# Reading the interface of a minibinder against a NifU-family protein

The target is the SUF system NifU family Fe-S cluster assembly protein from Rhodospirillales, and the binder is a 69-residue minibinder.

Target sequence: MSETADLYQAIIMDRTKNPRHAGKPPHFNREGHGDNPMCGDRIHVYVADDGTQVHHESRGCAIMIASAELMADAVAGLTADAIAERRKAFEAMVTTGTTNPTLGDLNALSGVSEYRSRIRCATLPWSALTAALEGAK

Starting binder, the first reference: RSVRERFRRMLERYYREVERDPRLYGEKLDLLYRFVHDYRKRVSFSDYYWLQLEVDRFIEDFMRKYLGQ

Every structure and every binding effect described here is computed, not measured, and whether any of these designs really binds is unknown.

## 1. Y33→F

Q: Binder Y33, in helix 2, packs against target G40, G60 and C61, and its side chain hydrogen-bonds to the backbone of C39 and C61. What does Y33→F do, keeping the ring but removing the hydroxyl?

A: The change is predicted to be tolerated, with predicted affinity about level with the reference, which stays as it was. F33 still packs on G40, G60 and C61, but both hydrogen bonds are gone. The likely reading is that the ring's packing matters more here than the hydroxyl.

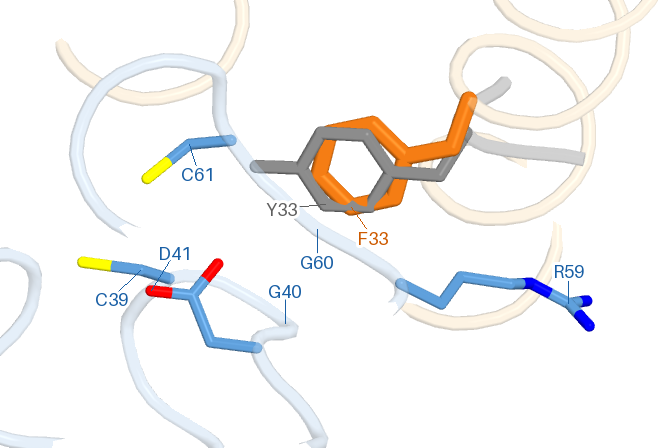
Close-up of Y33→F, with the old side chain in gray, the new one in orange and target residues C39, G40, D41, R59, G60 and C61 in blue. Each close-up shows one of several predicted models, with close polar atoms joined by dashes; the text follows the consensus of the predictions, so the two can differ.

## 2. Y33→D

Q: The same tyrosine is now replaced by a small, negatively charged residue, Y33→D. How does the pocket around C39, G40, G60 and C61 take it?

A: This change is predicted to be badly damaging, and the reference is kept. The model no longer settles on a trustworthy placement of the binder, so no new contacts can be read. Aspartate has no ring to cover the glycines and C61, and it brings a charge that probably suits this packed spot poorly.

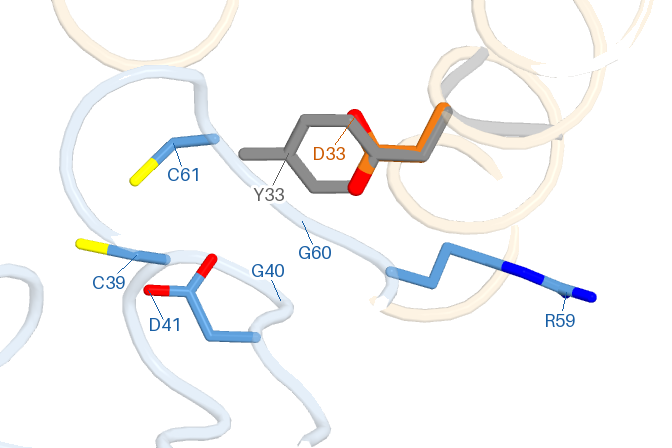
Close-up of Y33→D laid onto the earlier design's pose, near target C39, G40, D41, R59, G60 and C61.

## 3. V43→D/F45→E/Y48→D/I59→Y

Q: Four changes arrive together. V43, in the loop before helix 3, gives a backbone hydrogen bond to target K17. In helix 3, F45 packs on M13, Y48 packs on T16 and K17 and hydrogen-bonds to T16, and I59 packs on R118. What follows when three of them become acidic and the fourth becomes tyrosine?

A: The modelled interface deteriorates sharply, and the variant is not carried forward. Its position on the target is too uncertain to assign contacts. Swapping two aromatic residues for acids removes packing surface, which may contribute, but the four changes cannot be separated.

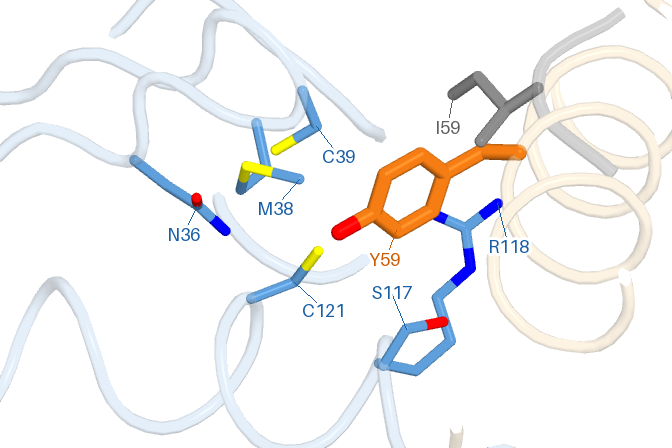
Close-up of I59→Y, with target N36, M38, C39, S117, R118 and C121.

## 4. S44→N

Q: S44 lies in the same loop, at the edge of the interface, with only a marginal contact to target K17. Does S44→N, a somewhat larger polar side chain, alter anything?

A: Predicted affinity is essentially unchanged, and the reference stands. N44 remains just as peripheral to K17. A swap of one polar residue for another where little is touched would be expected to matter little.

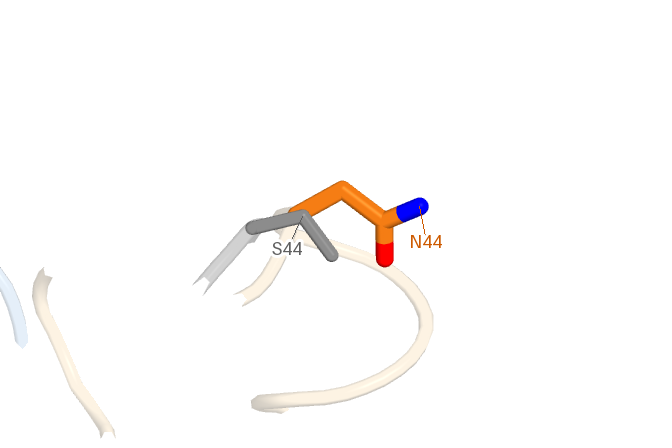
Close-up of S44→N, with no target residue near enough to be drawn.

## 5. D30→P/Y33→G/R34→S/Q69→R

Q: Three of these changes fall in helix 2. D30 forms salt bridges with target R42 and R59, Y33 packs on G40, G60 and C61, and R34 sits close to R59, positive beside positive. The fourth residue, Q69, is at the binder's C-terminal end and grazes S117. What does the combination do?

A: Predicted affinity decreases greatly, so the reference is retained. No reliable arrangement of the two proteins emerges. The variant gives up the acid facing two arginines and the ring at position 33, and proline also tends to disrupt helices; any of these could be involved, and none can be singled out.

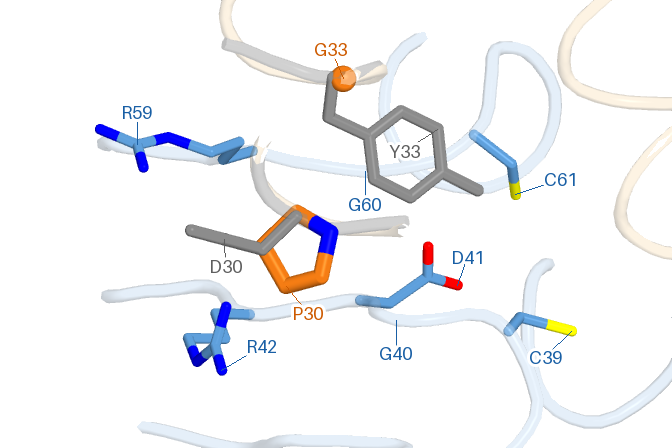
Close-up of Y33→G and D30→P laid onto the earlier design's pose, near target C39, G40, D41, R42, R59, G60 and C61.

## 6. R40→V/Q52→R/E60→W/M63→G

Q: R40, in helix 2, reaches K17 through a backbone hydrogen bond. In helix 3, Q52 packs on M13 and A62, E60 has no steady partner, and M63 packs on M38 and S117. How does the interface respond when all four change?

A: The set is predicted to be strongly damaging, and the reference does not move. The computed complex loses its defined binding position. Glycine at 63 removes the whole side chain that covered M38, a plausible cost, though the other three changes may weigh as much or more.

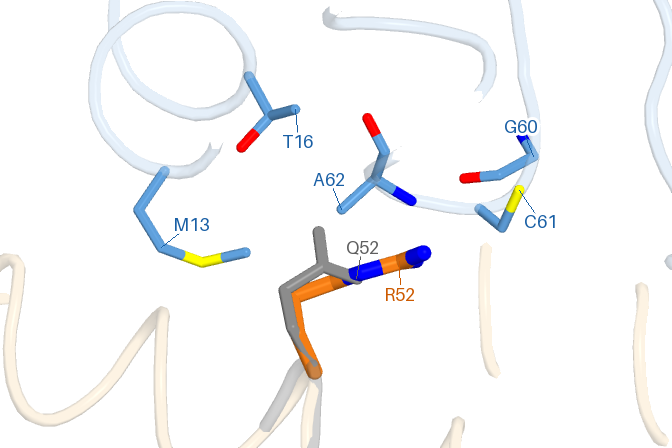
Close-up of Q52→R laid onto the earlier design's pose, near target M13, T16, G60, C61 and A62.

## 7. Y33→F/R34→K/Y48→K/L67→E

Q: Y33→F now comes with three companions. R34→K keeps a positive charge near target R59, Y48→K replaces the ring lying on T16 and K17, and L67→E puts an acid where leucine packs on M38. What is the joint effect?

A: The modelled interface deteriorates by a wide margin, leaving the reference in place. Again the binder cannot be positioned with confidence. Since Y33→F alone was tolerated, suspicion shifts to the other changes or to their combination; a lysine facing K17 and an acid against M38 both look unfavorable.

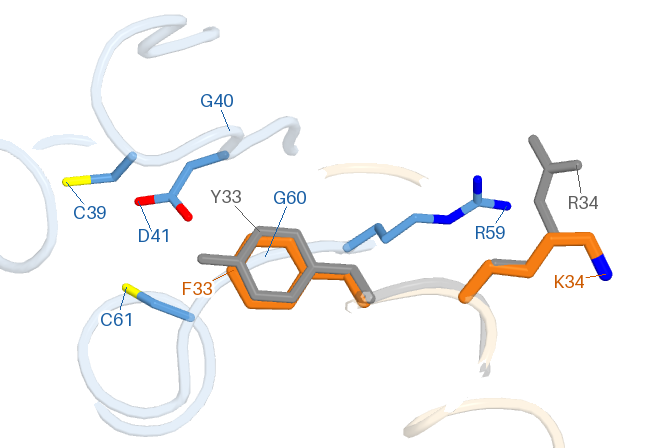
Close-up of Y33→F and R34→K laid onto the earlier design's pose, near target C39, G40, D41, R59, G60 and C61.

## 8. Y48→I

Q: Y48, in helix 3, packs on target T16 and K17, and its side chain hydrogen-bonds to T16, both side chain and backbone. Can Y48→I, greasy but not aromatic, take over?

A: It is predicted to be severely damaging, and the reference holds. The model finds no dependable pose. Isoleucine offers neither the hydrogen bonds nor the flat ring, and this variant alone does not say which loss counts.

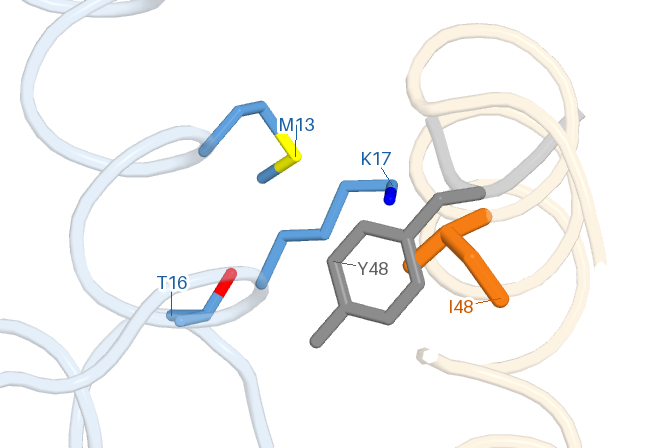
Close-up of Y48→I laid onto the earlier design's pose, near target M13, T16 and K17.

## 9. Y48→F

Q: At the same position, Y48→F keeps the ring and drops only the hydroxyl. What happens to the patch formed by T16 and K17?

A: Predicted affinity increases greatly, and this variant becomes the new reference. F48 packs on M13 as well as T16 and K17, while the hydrogen bonds to T16 disappear. Elsewhere, R40 now packs on P19, and Y49 trades Q9 for Y8 and a hydrogen bond to the backbone of A5. A purely nonpolar ring probably suits the greasy side of this patch better.

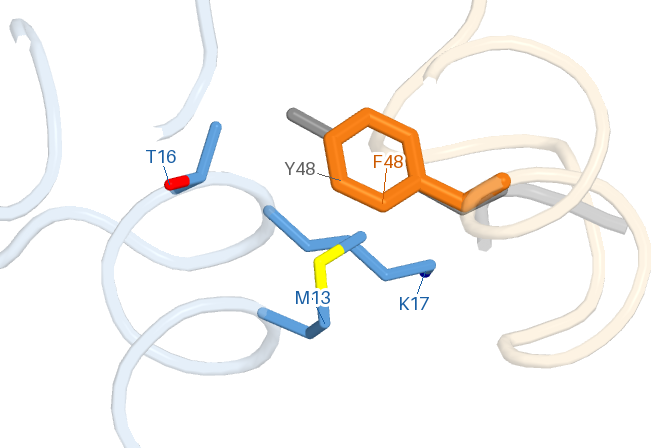
Close-up of Y48→F, with target M13, T16 and K17.

## 10. Y25→F/Y33→L/H37→L/D56→W

Q: In the F48 reference, Y25 packs on M38 and hydrogen-bonds to its backbone, Y33 packs on G40, R59, G60 and C61, and H37 lies at the fringe near S58. D56, in helix 3, hydrogen-bonds to T4 and Y8 and forms a salt bridge with R118. What if all four become nonpolar or more so?

A: The combination is predicted to be heavily damaging, and the F48 reference remains. Confidence in the binding position collapses. Tryptophan at 56 cannot replace aspartate's charge opposite R118, which may be part of the cost, but the blame cannot be divided.

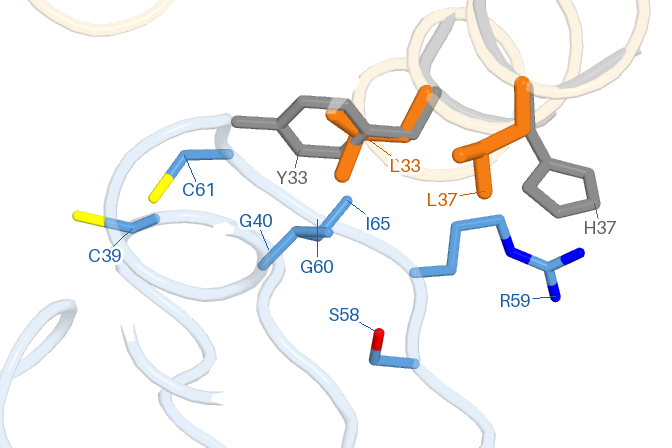
Close-up of Y33→L and H37→L laid onto the earlier design's pose, near target C39, G40, S58, R59, G60, C61 and I65.

## 11. D30→N

Q: D30 still bridges target R42 and R59 from helix 2. How much depends on its charge, if D30→N leaves the size nearly the same?

A: A great deal, by this prediction: affinity falls far below the reference, which is unchanged. N30 makes no steady contact with the target. The contacts of R40 with P19 and of Y49 with A5 and Y8 also vanish. With R34 still nearby, losing the only acid facing two arginines is the likely problem.

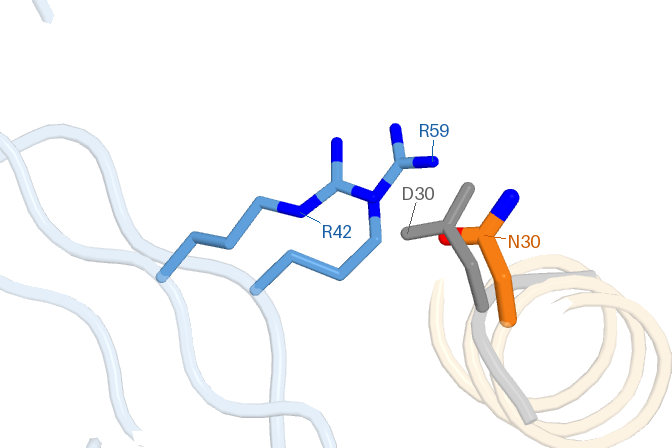
Close-up of D30→N, with target R42 and R59.

## 12. F48→M

Q: F48 packs on M13, T16 and K17. Does F48→M, flexible and nonpolar, fill the same role?

A: Predicted affinity decreases steeply, and F48 stays in the reference. The variant's pose is not well determined. Together with the isoleucine result, this suggests that greasiness alone is not enough here and that an aromatic ring is favored.

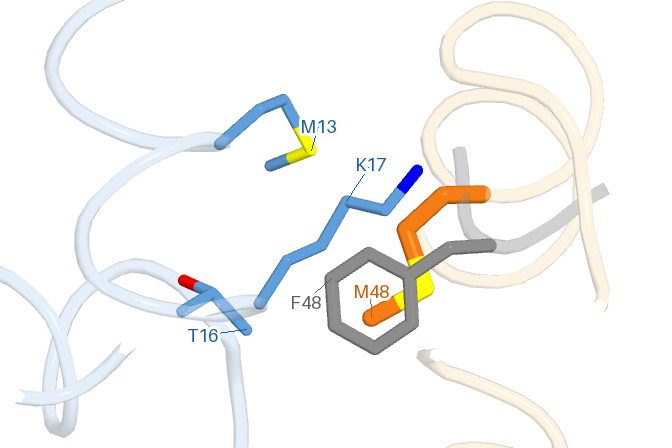
Close-up of F48→M, with target M13, T16 and K17.

## 13. R34→D

Q: R34, in helix 2, places its positive charge near target R59. What does reversing that charge with R34→D do?

A: The change is predicted to be advantageous, by a clear margin, and the variant becomes the reference. D34 forms a salt bridge with R59, and H37 now packs on R59 too. Exchanging a like-charge encounter for an attraction is the natural explanation.

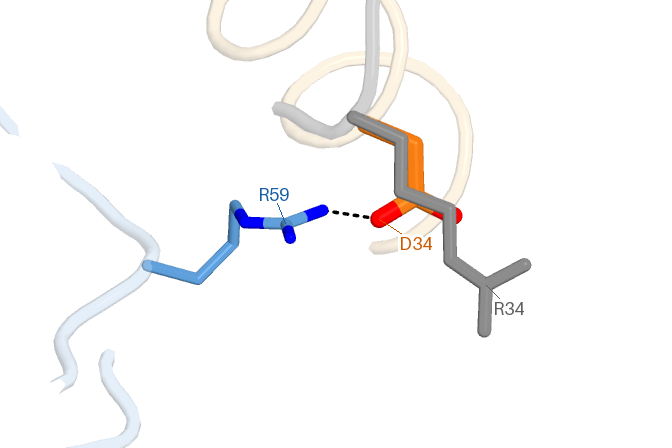
Close-up of R34→D, with target R59.

## 14. F48→M, with D34 present

Q: The reference now carries D34, while F48 still packs on M13, T16 and K17. Does F48→M fare differently in this setting?

A: No: the modelled interface again deteriorates severely, and the reference is kept. The complex once more lacks a credible pose. The extra salt bridge does not compensate, which supports the preference for a ring at position 48.

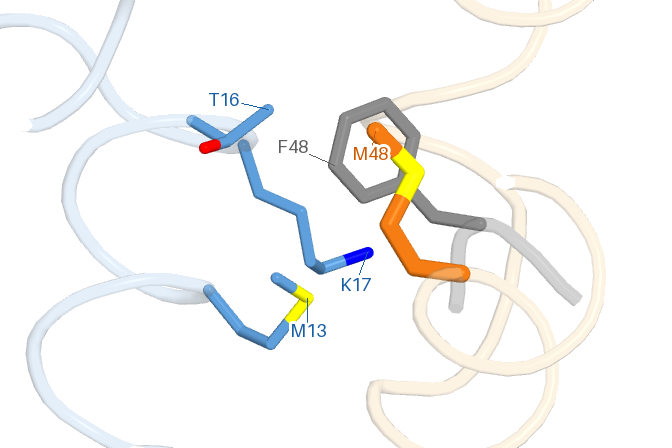
Close-up of F48→M in the D34 background, with target M13, T16 and K17.

## 15. D30→R/Y33→H/F45→M/Q52→V

Q: With D34 in place, D30 bridges only target R42. Y33 packs on G40, R59, G60 and C61, F45 on D14 and K17, and Q52 on M13 and A62, with a hydrogen bond to the backbone of A62. How do these four changes work together?

A: The modelled interface improves plainly, and all four are carried into the reference. R30 packs on R42 despite the like charges. H33 keeps G40, G60 and C61 and hydrogen-bonds to the backbone of C39 and G60. M45 packs on M13 and K17, and V52 on Y8, M13 and A62. H37 gains a hydrogen bond to R59 and E60 a salt bridge with R118, while Y49 loses its bond to A5. Nonpolar V52 suits its neighbors, but the gain belongs to the set.

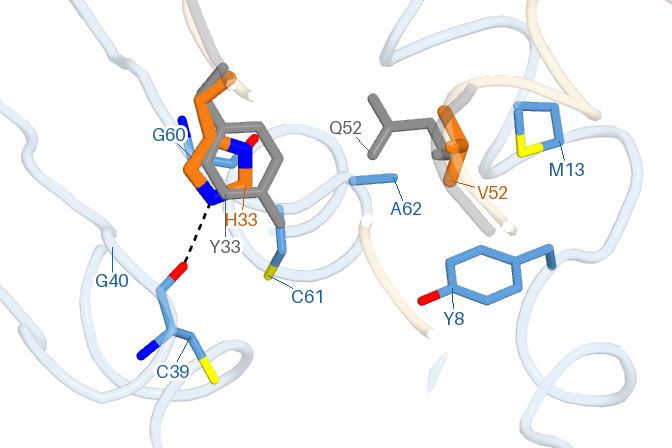
Close-up of Y33→H and Q52→V, with target Y8, M13, C39, G40, G60, C61 and A62.

## 16. Y49→H

Q: Y49, in helix 3, packs on target Y8 and M13. What does Y49→H, a smaller and more polar ring, change?

A: Very little: it is predicted to be tolerated, at about the reference's level, and is not adopted. H49 keeps M13 but loses Y8. The contacts alone do not explain why that loss costs nothing.

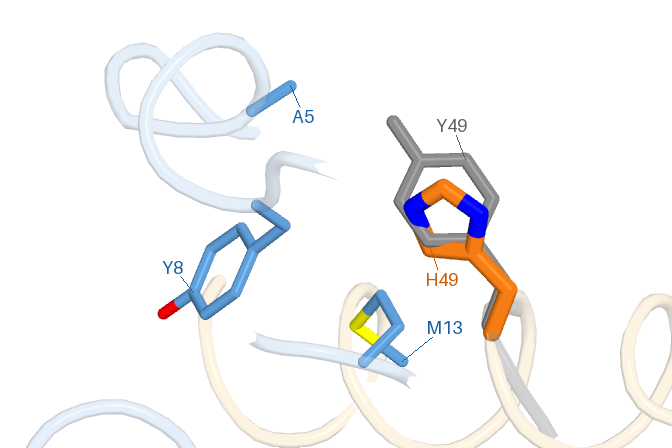
Close-up of Y49→H, with target A5, Y8 and M13.

## The overall best

The best design is the reference from variant 15, carrying D30→R, Y33→H, R34→D, F45→M, Y48→F and Q52→V. Its predicted affinity is far above that of the starting binder, and its modelled interface is confident.

Final binder: RSVRERFRRMLERYYREVERDPRLYGEKLRLLHDFVHDYRKRVSMSDFYWLVLEVDRFIEDFMRKYLGQ

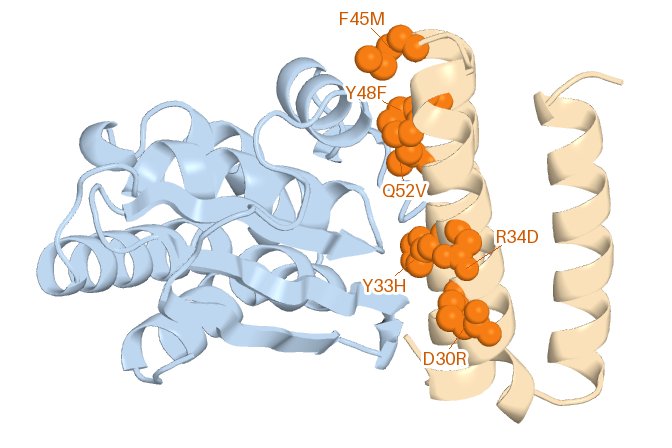
The whole final complex, with the target in pale blue, the binder in pale orange and the side chains that differ from the start as orange spheres.

## What this target wants from a binder

The predictions favor a binder with two helices doing different jobs. In helix 3, position 48 is the most clearly tested: it wants phenylalanine against target M13, T16 and K17. Tyrosine is workable but much weaker, and isoleucine and methionine fail on their own. Nearby, methionine at 45 and valine at 52 fit the winning set, though neither was tested alone. Position 49 accepts tyrosine or histidine.

In helix 2, position 34 wants an acid to pair with target R59; a positive charge there is less favored. Position 30 depends on its surroundings. Asparagine in place of aspartate is damaging while R34 is present, yet arginine is accepted once D34 is there and three other changes come along. Position 33 favors a ring over C39, G40, G60 and C61: tyrosine and phenylalanine score alike, histidine works within the winning set, and aspartate is damaging.

At the far end of helix 3, D56 and E60 face target R118 with suitable charge, while M63 and L67 cover M38. Keeping them is sensible, but their replacements failed only in groups, so their individual weight is unknown. Above all, the predictions advise against acids in the packed patches, nonaromatic residues at 48, and leaving target R59 without an acidic partner.